# Design review: a nanobody against the TrpR-like protein YerC/YecD

Target, the TrpR-like protein YerC/YecD from the Terrabacteria group (possibly a single domain of it): MTSKLNDENIEFLYDAILELRDKEECYKFFEDLCTINELKSISQRIVVARMLTEKNVYSDIVAATGASTATISRVNRSLSYGAGGYDEIFKRLNEKKREK

Starting binder, a nanobody (VHH) of 113 residues: DVQLQASGGGSVQAGGSLRLSCVASQNISDFFTVGWYRQVPGSQRERVALIVLERIVYAGSVEGRFTISRDNAKNSIYLQMNNLKPEDSAVYYCRAGWNKPYWGQGTQVTVSS

In silico complex, binder last:
């Protein structure tokens, strides 16, 4: 029961996220959805992930983000053995910053 | 690949100032992190200053004396070094990263007492 309910709730969350059209809508939605600490935690993980793909050493990542080495290691495992979500999104972000 | 060209090194007396520049062959705004590292012979490169998004982190030994900046329009990263000390003598390397790290060739800074 609880596991199936959590899966349905997560699917609905994804549906809601996919309706966001720009940064202004993201700002409003996540401000309503998350505590400040939750949003800070999520944002920290994506910065850690990006720095790891650039081969920054852990001590520099700690200095720049405040993340624990446990968090950095978990993110590193996701980059190495995860579903590939970071790689796909970072690829798209790289393409948007480049002018053709 | 991306090429980074560092310049601005030289010899100065203690207490003096230098400004290092690093010019990228591609749009510097494509890079998530940019920074300056330094190395003395026989040691590992160490972080001097690093920009991540809008955050800047300095090595403790240079905080208050060095200022890193970037100018996306000029594809350039700068390190303003004030109140230089003999222990600041090193080869200074600029670094930029996106999917892998890119390093400049280095510029020598020598501070005599």
């Amino acid at each position: 029961m609880t596991s199936k309910l959590n899966d349905e709730n997560i699917e609905f969350l994804y549906d809601a996220i996919l309706e966001l059209r720009d940064k202004e809508e993201c700002y409003k939605f996540f401000e309503d959805l998350c505590t400040i600490n939750e949003l800070k935690s999520i944002s920290q993980r994506i910065v850690v992930a990006r720095m790891l793909t650039e081969k920054n050493v852990y001590s520099d990542i700690v200095a720049a983000t405040g993340a624990s080495t446990a968090t950095i290691s978990r993110v590193n495992r996701s980059l190495s053995y995860g579903a590939g979500g970071y790689d796909e999104i970072f690829k798209r972000l790289n393409e948007k910053k480049r002018e053709k | 690949d991306v090429q980074l060209q560092a310049s601005g090194g030289g010899s100065v007396q203690a207490g003096g100032s230098l400004r290092l520049s690093c010019v990228a062959s591609q749009n510097i705004s494509d890079f998530f992190t940019v920074g300056w590292y330094r190395q003395v012979p026989g040691s590992q490169r160490e972080r001097v200053a690093l920009i991540v998004l809008e955050r800047i982190v300095y090595a403790g030994s240079v905080e208050g004396r060095f200022t890193i900046s970037r100018d996306n329009a000029k594809n350039s990263i700068y390190l303003q070094m004030n109140n230089l000390k003999p222990e600041d003598s090193a080869v200074y390397y600029c670094r930029a990263g996106w999917n892998k790290p890119y390093w400049g060739q280095g510029t020598q800074v020598t501070v005599s007492s």

The site was mostly helical. It comprised a stretch of the target from V47 to E54, the loop residues K55 and N56, a helical patch formed by D60, A63 and A64, and N94, K97 and R98 near the C-terminus. Residues are numbered sequentially along each chain, without an antibody numbering scheme. All structures and binding outcomes here were computed, and none was measured experimentally.

In the starting binder, F32 and T33 of CDR1 met the first helical stretch, while V52, R55 and V57 of CDR2 covered target M51, A63 and A64. Framework residues Y37 and R47 held target D60. In CDR3, R95 and P101 engaged the target from E54 to N56, and W98 reached target N94. Each mutant was compared with its parent sequence, meaning the best design available at that point.

## 1. L50G

The sequence containing L50G was predicted to bind the target far more loosely than the parent sequence. Binder L50, in CDR2, had only grazed target M51 and D60, yet with glycine there the binder could not be placed reliably. The leucine may have supported neighbouring binder side chains, a job that glycine cannot do. L50 was retained.

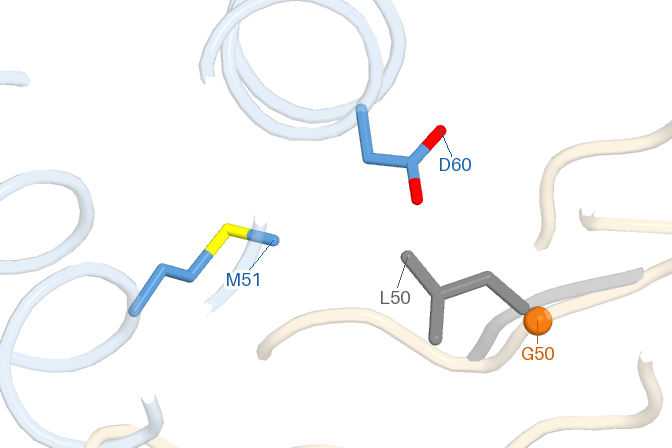
Close-up of L50G laid onto the parent's pose, with the old side chain in gray, the new residue in orange and target M51 and D60 in blue. Throughout, dashed lines are the polar contacts of just the one model drawn; the text counts only contacts that most of the models share.

## 2. K100H

With K100H, the binder's predicted engagement with the target was severely impaired. Binder K100, in CDR3, had made marginal contact with target T53 and E54, and the histidine mutant gave no dependable model of the complex. A rigid ring may fit this part of the loop less well than a slender, flexible chain, although the contacts did not establish that. The substitution was dropped.

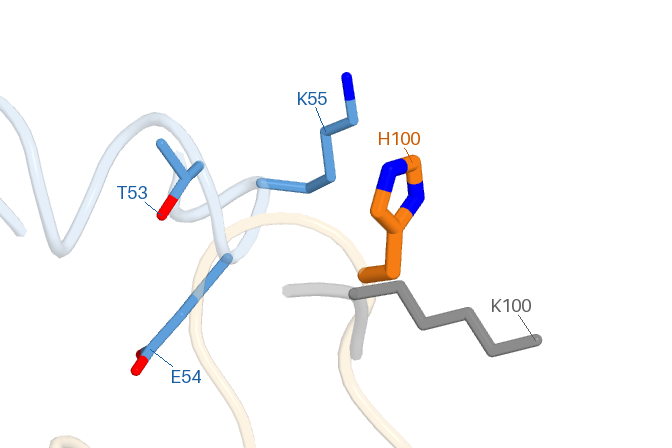
K100H overlaid on the parent's pose, beside target T53, E54 and K55.

## 3. L53F

The binder bearing L53F fell far short of the parent sequence in predicted binding. Binder L53, in CDR2, had just reached target V47, and the phenylalanine version had no well-defined position on the target. The residue remained hydrophobic, so the size or flat shape of the ring may have been the difficulty. Leucine stayed.

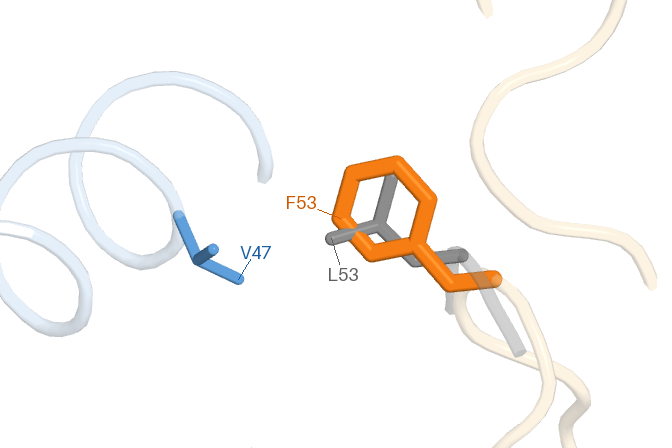
The L53F substitution, shown with target V47.

## 4. F32W

The binder bearing F32W was modelled as engaging the target much less tightly than the parent sequence did. Binder F32 had rested against target V47, R50 and E54, where a phenyl ring can cover both the valine and the nonpolar stems of the charged residues. No trustworthy arrangement emerged with tryptophan. The larger ring was perhaps hard to accommodate with the rest of the binder unchanged, and it was not adopted.

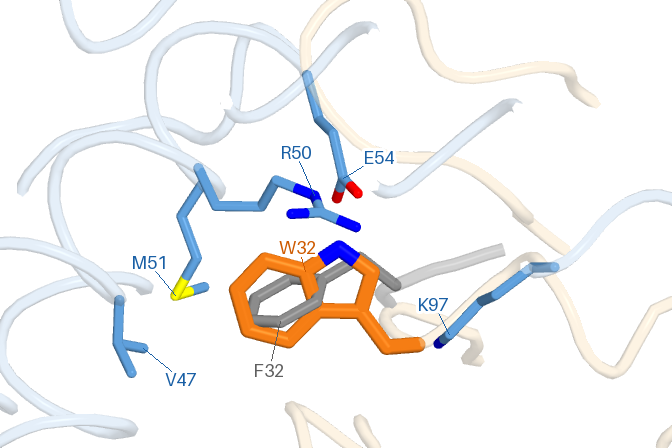
F32W superimposed on the parent's pose, among target V47, R50, M51, E54 and K97.

## 5. F32R

For F32R, the computed consequence was much worse binding. The ring that had lain against target V47, R50 and E54 was gone, and the binder's placement became uncertain. Arginine could in principle pair with target E54, but it also gives up a hydrophobic surface and brings positive charge near target R50. Either cost might have contributed, and F32 remained.

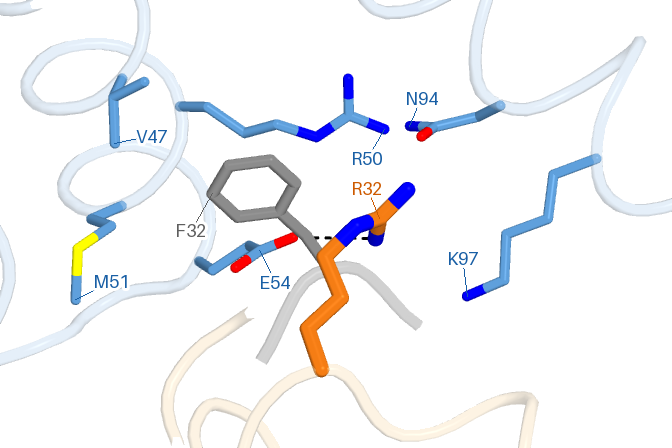
F32R, with target V47, R50, M51, E54, N94 and K97.

## 6. D30G

The sequence containing D30G was expected to bind far more loosely than the parent sequence. Binder D30, in CDR1, had brushed target K97, and the glycine mutant yielded no credible complex. An acidic residue near this basic end of the target may supply attraction without close contact, and glycine may also have loosened the loop. The parent sequence was unchanged.

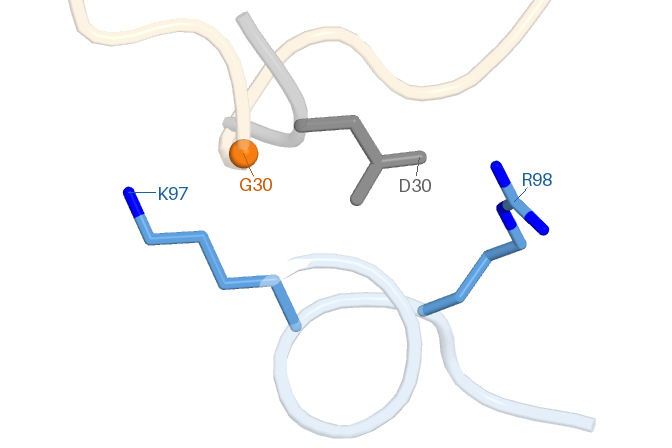
D30G laid onto the parent's pose, near target K97 and R98.

## 7. L53V

Once the binder took on L53V, its modelled engagement was greatly impaired. The light contact between binder L53 and target V47 gave way to a complex too uncertain to interpret. Both a larger and a smaller hydrophobic residue had now fared poorly, which suggested that leucine's particular shape mattered, though so faint a contact did not explain losses this large. L53 was kept.

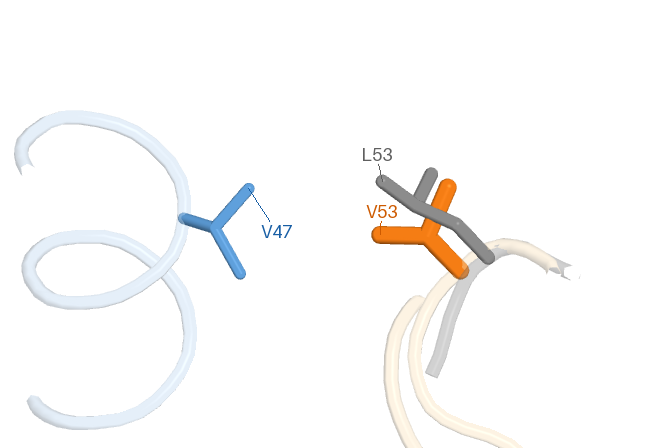
L53V overlaid on the parent's pose, next to target V47.

## 8. F32H and P101N

The binder bearing F32H and P101N underperformed the parent sequence by a wide margin in the predictions. Binder F32 had covered target V47, R50 and E54, while binder P101 had leaned on target E54 and K55. The mutant could not be positioned with any certainty. Both substitutions made a nonpolar contact residue more polar, and the second also removed proline's backbone restraint, but their effects could not be separated. Neither was carried forward.

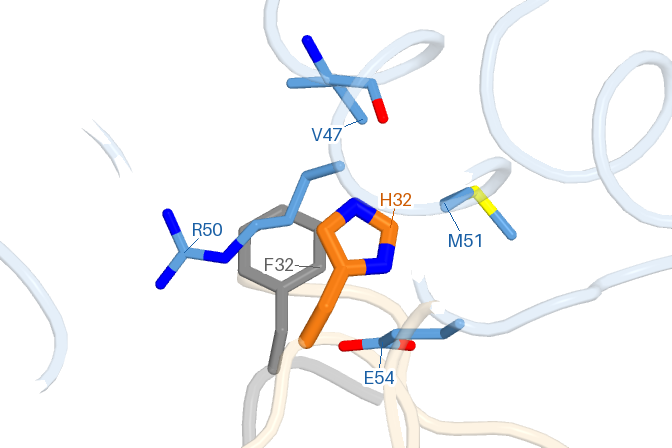
F32H on the parent's pose, with target V47, R50, M51 and E54.

## 9. D30R

The binder bearing D30R was predicted to engage the target far less tightly than the parent sequence did. Binder D30 had sat at the edge of target K97, and no reliable contacts could be assigned to the arginine. Repulsion from target K97 and R98 was plausible. However, uncharged glycine had also done badly, so loss of the aspartate was the simpler reading of both mutants. D30 stayed.

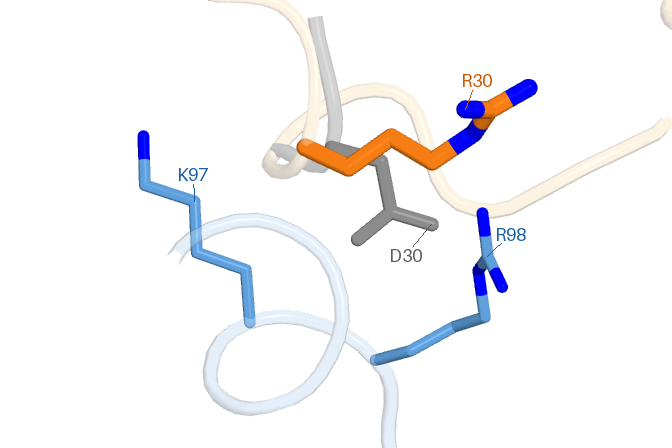
D30R superimposed on the parent's pose, beside target K97 and R98.

## 10. V57Y

In the case of V57Y, computed binding worsened sharply. Binder V57, in CDR2, had sat against target A63, and the tyrosine mutant found no convincing place on the target. An alanine on a helix allows a close approach by a compact side chain, so the much longer tyrosine may have crowded this edge of the interface. Valine was retained.

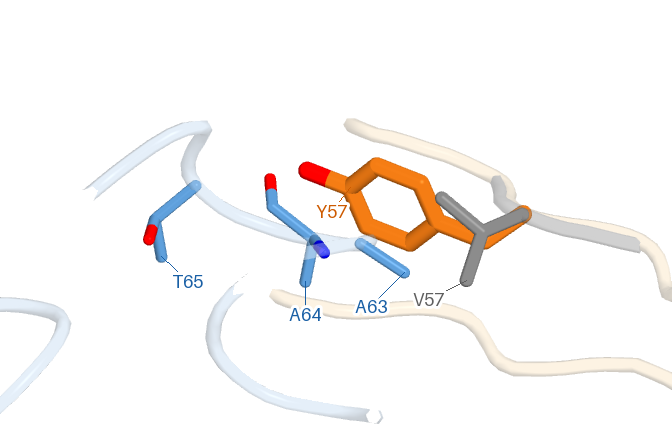
V57Y laid onto the parent's pose, with target A63, A64 and T65.

## 11. F32W and G97P

The sequence containing F32W and G97P was predicted to bind about as tightly as the parent sequence. Binder W32 kept the packing against target R50 and E54, lost that against V47, and added a backbone hydrogen bond to E54. In CDR3, P97 pressed against target E54, which G97 had hardly reached. Elsewhere, binder D30 gained a backbone hydrogen bond to target R50 and a salt bridge with target R98, and binder T33 gained a backbone hydrogen bond to E54.

Because F32W alone had been very damaging, G97P evidently compensated for it, perhaps by changing how the loops sat around target E54. The pair offered no net advantage and was not carried forward.

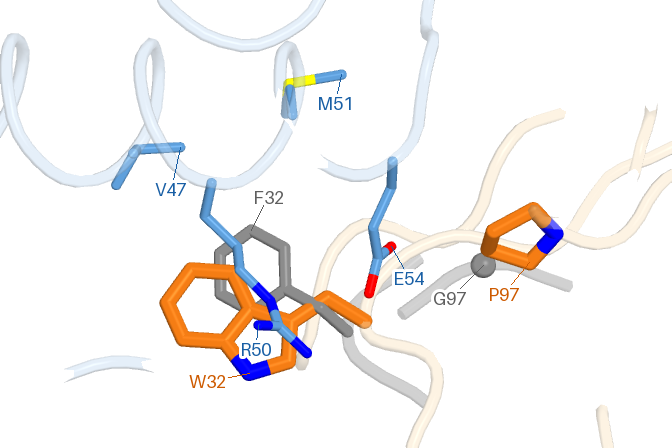
F32W and G97P, shown with target V47, R50, M51 and E54.

## 12. L53R and N99S

With L53R and N99S, the binder's expected engagement was heavily impaired. Binder L53 had lightly touched target V47, and binder N99, in CDR3, had skimmed target T53 and N94. The mutant's binding mode was unresolved. The earlier results at position 53 cast suspicion on the arginine, but N99S was not tested alone and could not be cleared. Both were discarded.

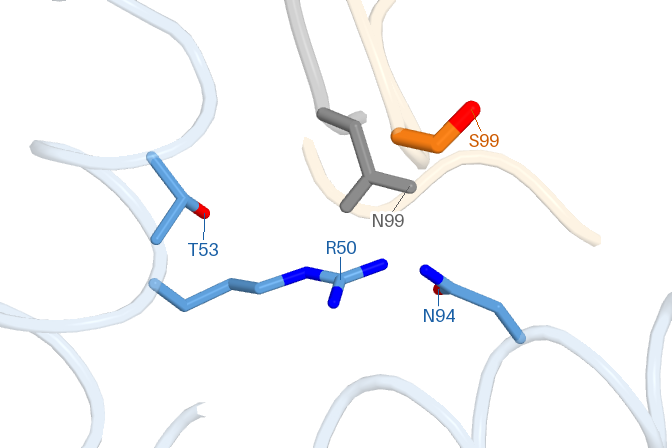
N99S, with target R50, T53 and N94.

## 13. G97S

The binder bearing G97S outperformed the parent sequence in predicted binding. Where binder G97 had scarcely met target E54, serine lay against it and formed a hydrogen bond to it. A small hydroxyl-bearing side chain suits a neighbouring glutamate, and this gain apparently outweighed the loss of packing between binder T33 and target M51. The mutant became the parent sequence.

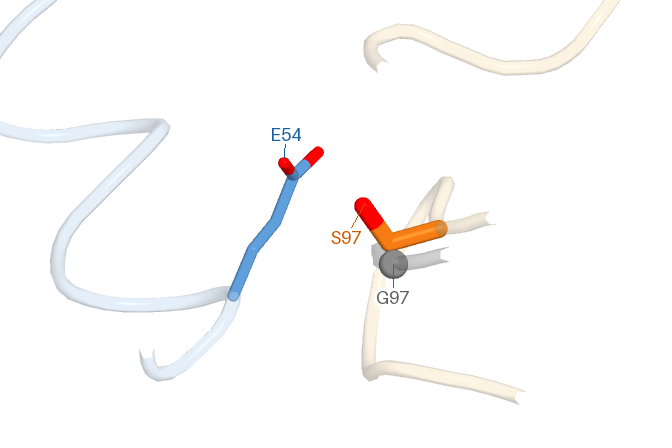
The G97S substitution, beside target E54.

## 14. N99G

The binder bearing N99G was modelled as engaging the target more tightly than the S97-containing parent sequence did. Binder N99 had made only glancing contact with target R50, T53 and N94, whereas G99 hydrogen-bonded to target E54 through its backbone. Binder F32 gained packing against target M51, and binder W98 against target R50 and L93. In exchange, hydrogen bonds were lost from binder T33 to target E54, from binder Y37 to target D60, and from the W98 backbone to target R50.

Glycine tolerates backbone angles that most residues avoid, which may have let CDR3 settle closer to the helix. N99G joined G97S in the parent sequence.

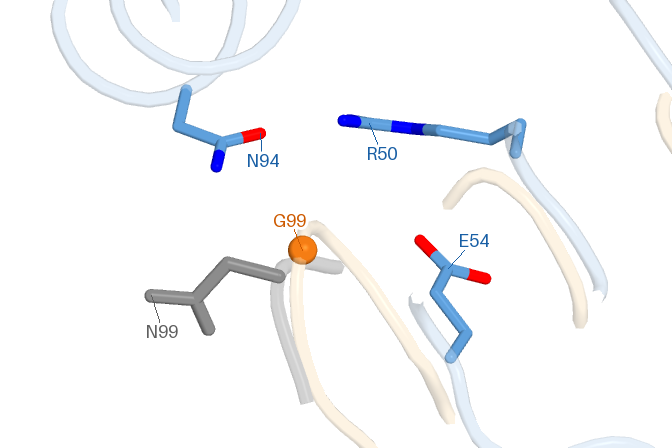
N99G, shown with target R50, E54 and N94.

## 15. I28V and S97G

For I28V together with S97G, the computed result was improved binding. Binder position 28, in CDR1, had no persistent target contact as either isoleucine or valine. Restoring glycine at position 97 gave up the serine's hydrogen bond and packing with target E54, leaving only a faint contact. Meanwhile, the hydrogen bonds from binder T33 to target E54 and from binder Y37 to target D60 returned.

The serine may have become dispensable once G99 engaged E54, or V28 may have adjusted CDR1 from within. Neither substitution could be credited alone, and both passed into the parent sequence.

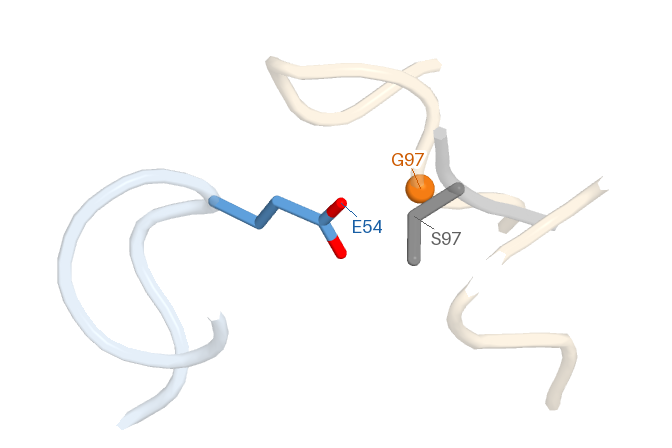
The S97G substitution, with target E54.

## 16. K100Q

The sequence containing K100Q was predicted to bind with essentially unchanged tightness. Binder Q100 grazed target T53 and E54 just as lysine had, so a positive charge appeared unnecessary here. This fitted the idea that histidine's shape had been the earlier problem, although the two substitutions were made in different parents. K100 was kept.

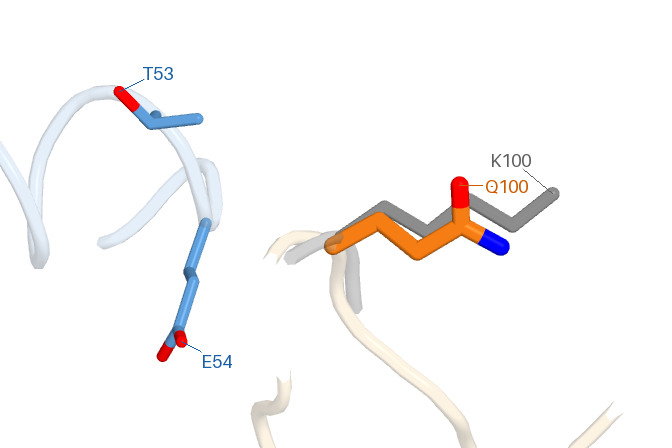
K100Q, next to target T53 and E54.

## The final design

The best design overall was mutant 15: DVQLQASGGGSVQAGGSLRLSCVASQNVSDFFTVGWYRQVPGSQRERVALIVLERIVYAGSVEGRFTISRDNAKNSIYLQMNNLKPEDSAVYYCRAGWGKPYWGQGTQVTVSS

It differed from the starting binder only by I28V and N99G, since position 97 had returned to glycine. Its predicted binding was far better than that of the start, and its modelled interface carried moderate confidence.

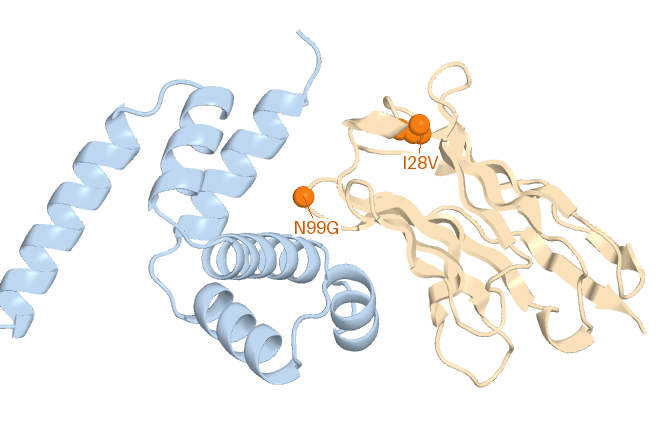
The whole final complex, with the target in pale blue, the binder in pale orange and the positions changed from the start, I28V and N99G, as orange spheres.

## What the target wants from a binder

The predictions favored a binder that surrounded target E54. Binder T33 and the G99 backbone hydrogen-bonded to it, R95 bonded to its backbone and to target N56, and F32 and P101 lay against it. Phenylalanine was the preferred residue at position 32, where it also covered target V47, R50 and M51. Around this centre, the final model used a hydroxyl and a positive charge (binder Y37 and R47) for target D60, and compact hydrophobic residues (binder V52 and V57) for target M51, A63 and A64. Binder R55 bonded to the backbone of A64, and the broad ring of binder W98 met target N94, K97 and R98. Many of these binder positions were never varied, so their roles rested on modelled contacts alone.

In CDR3, the predictions favored glycine at 99 and accepted lysine or glutamine at 100, while the best choice at 97 appeared to depend on the surrounding sequence. They disfavored arginine at 32, tryptophan there without P97, tyrosine at 57 and histidine at 100. They also favored keeping binder D30, L50 and L53, which made little contact with the target but lost heavily in predicted binding with every replacement tried.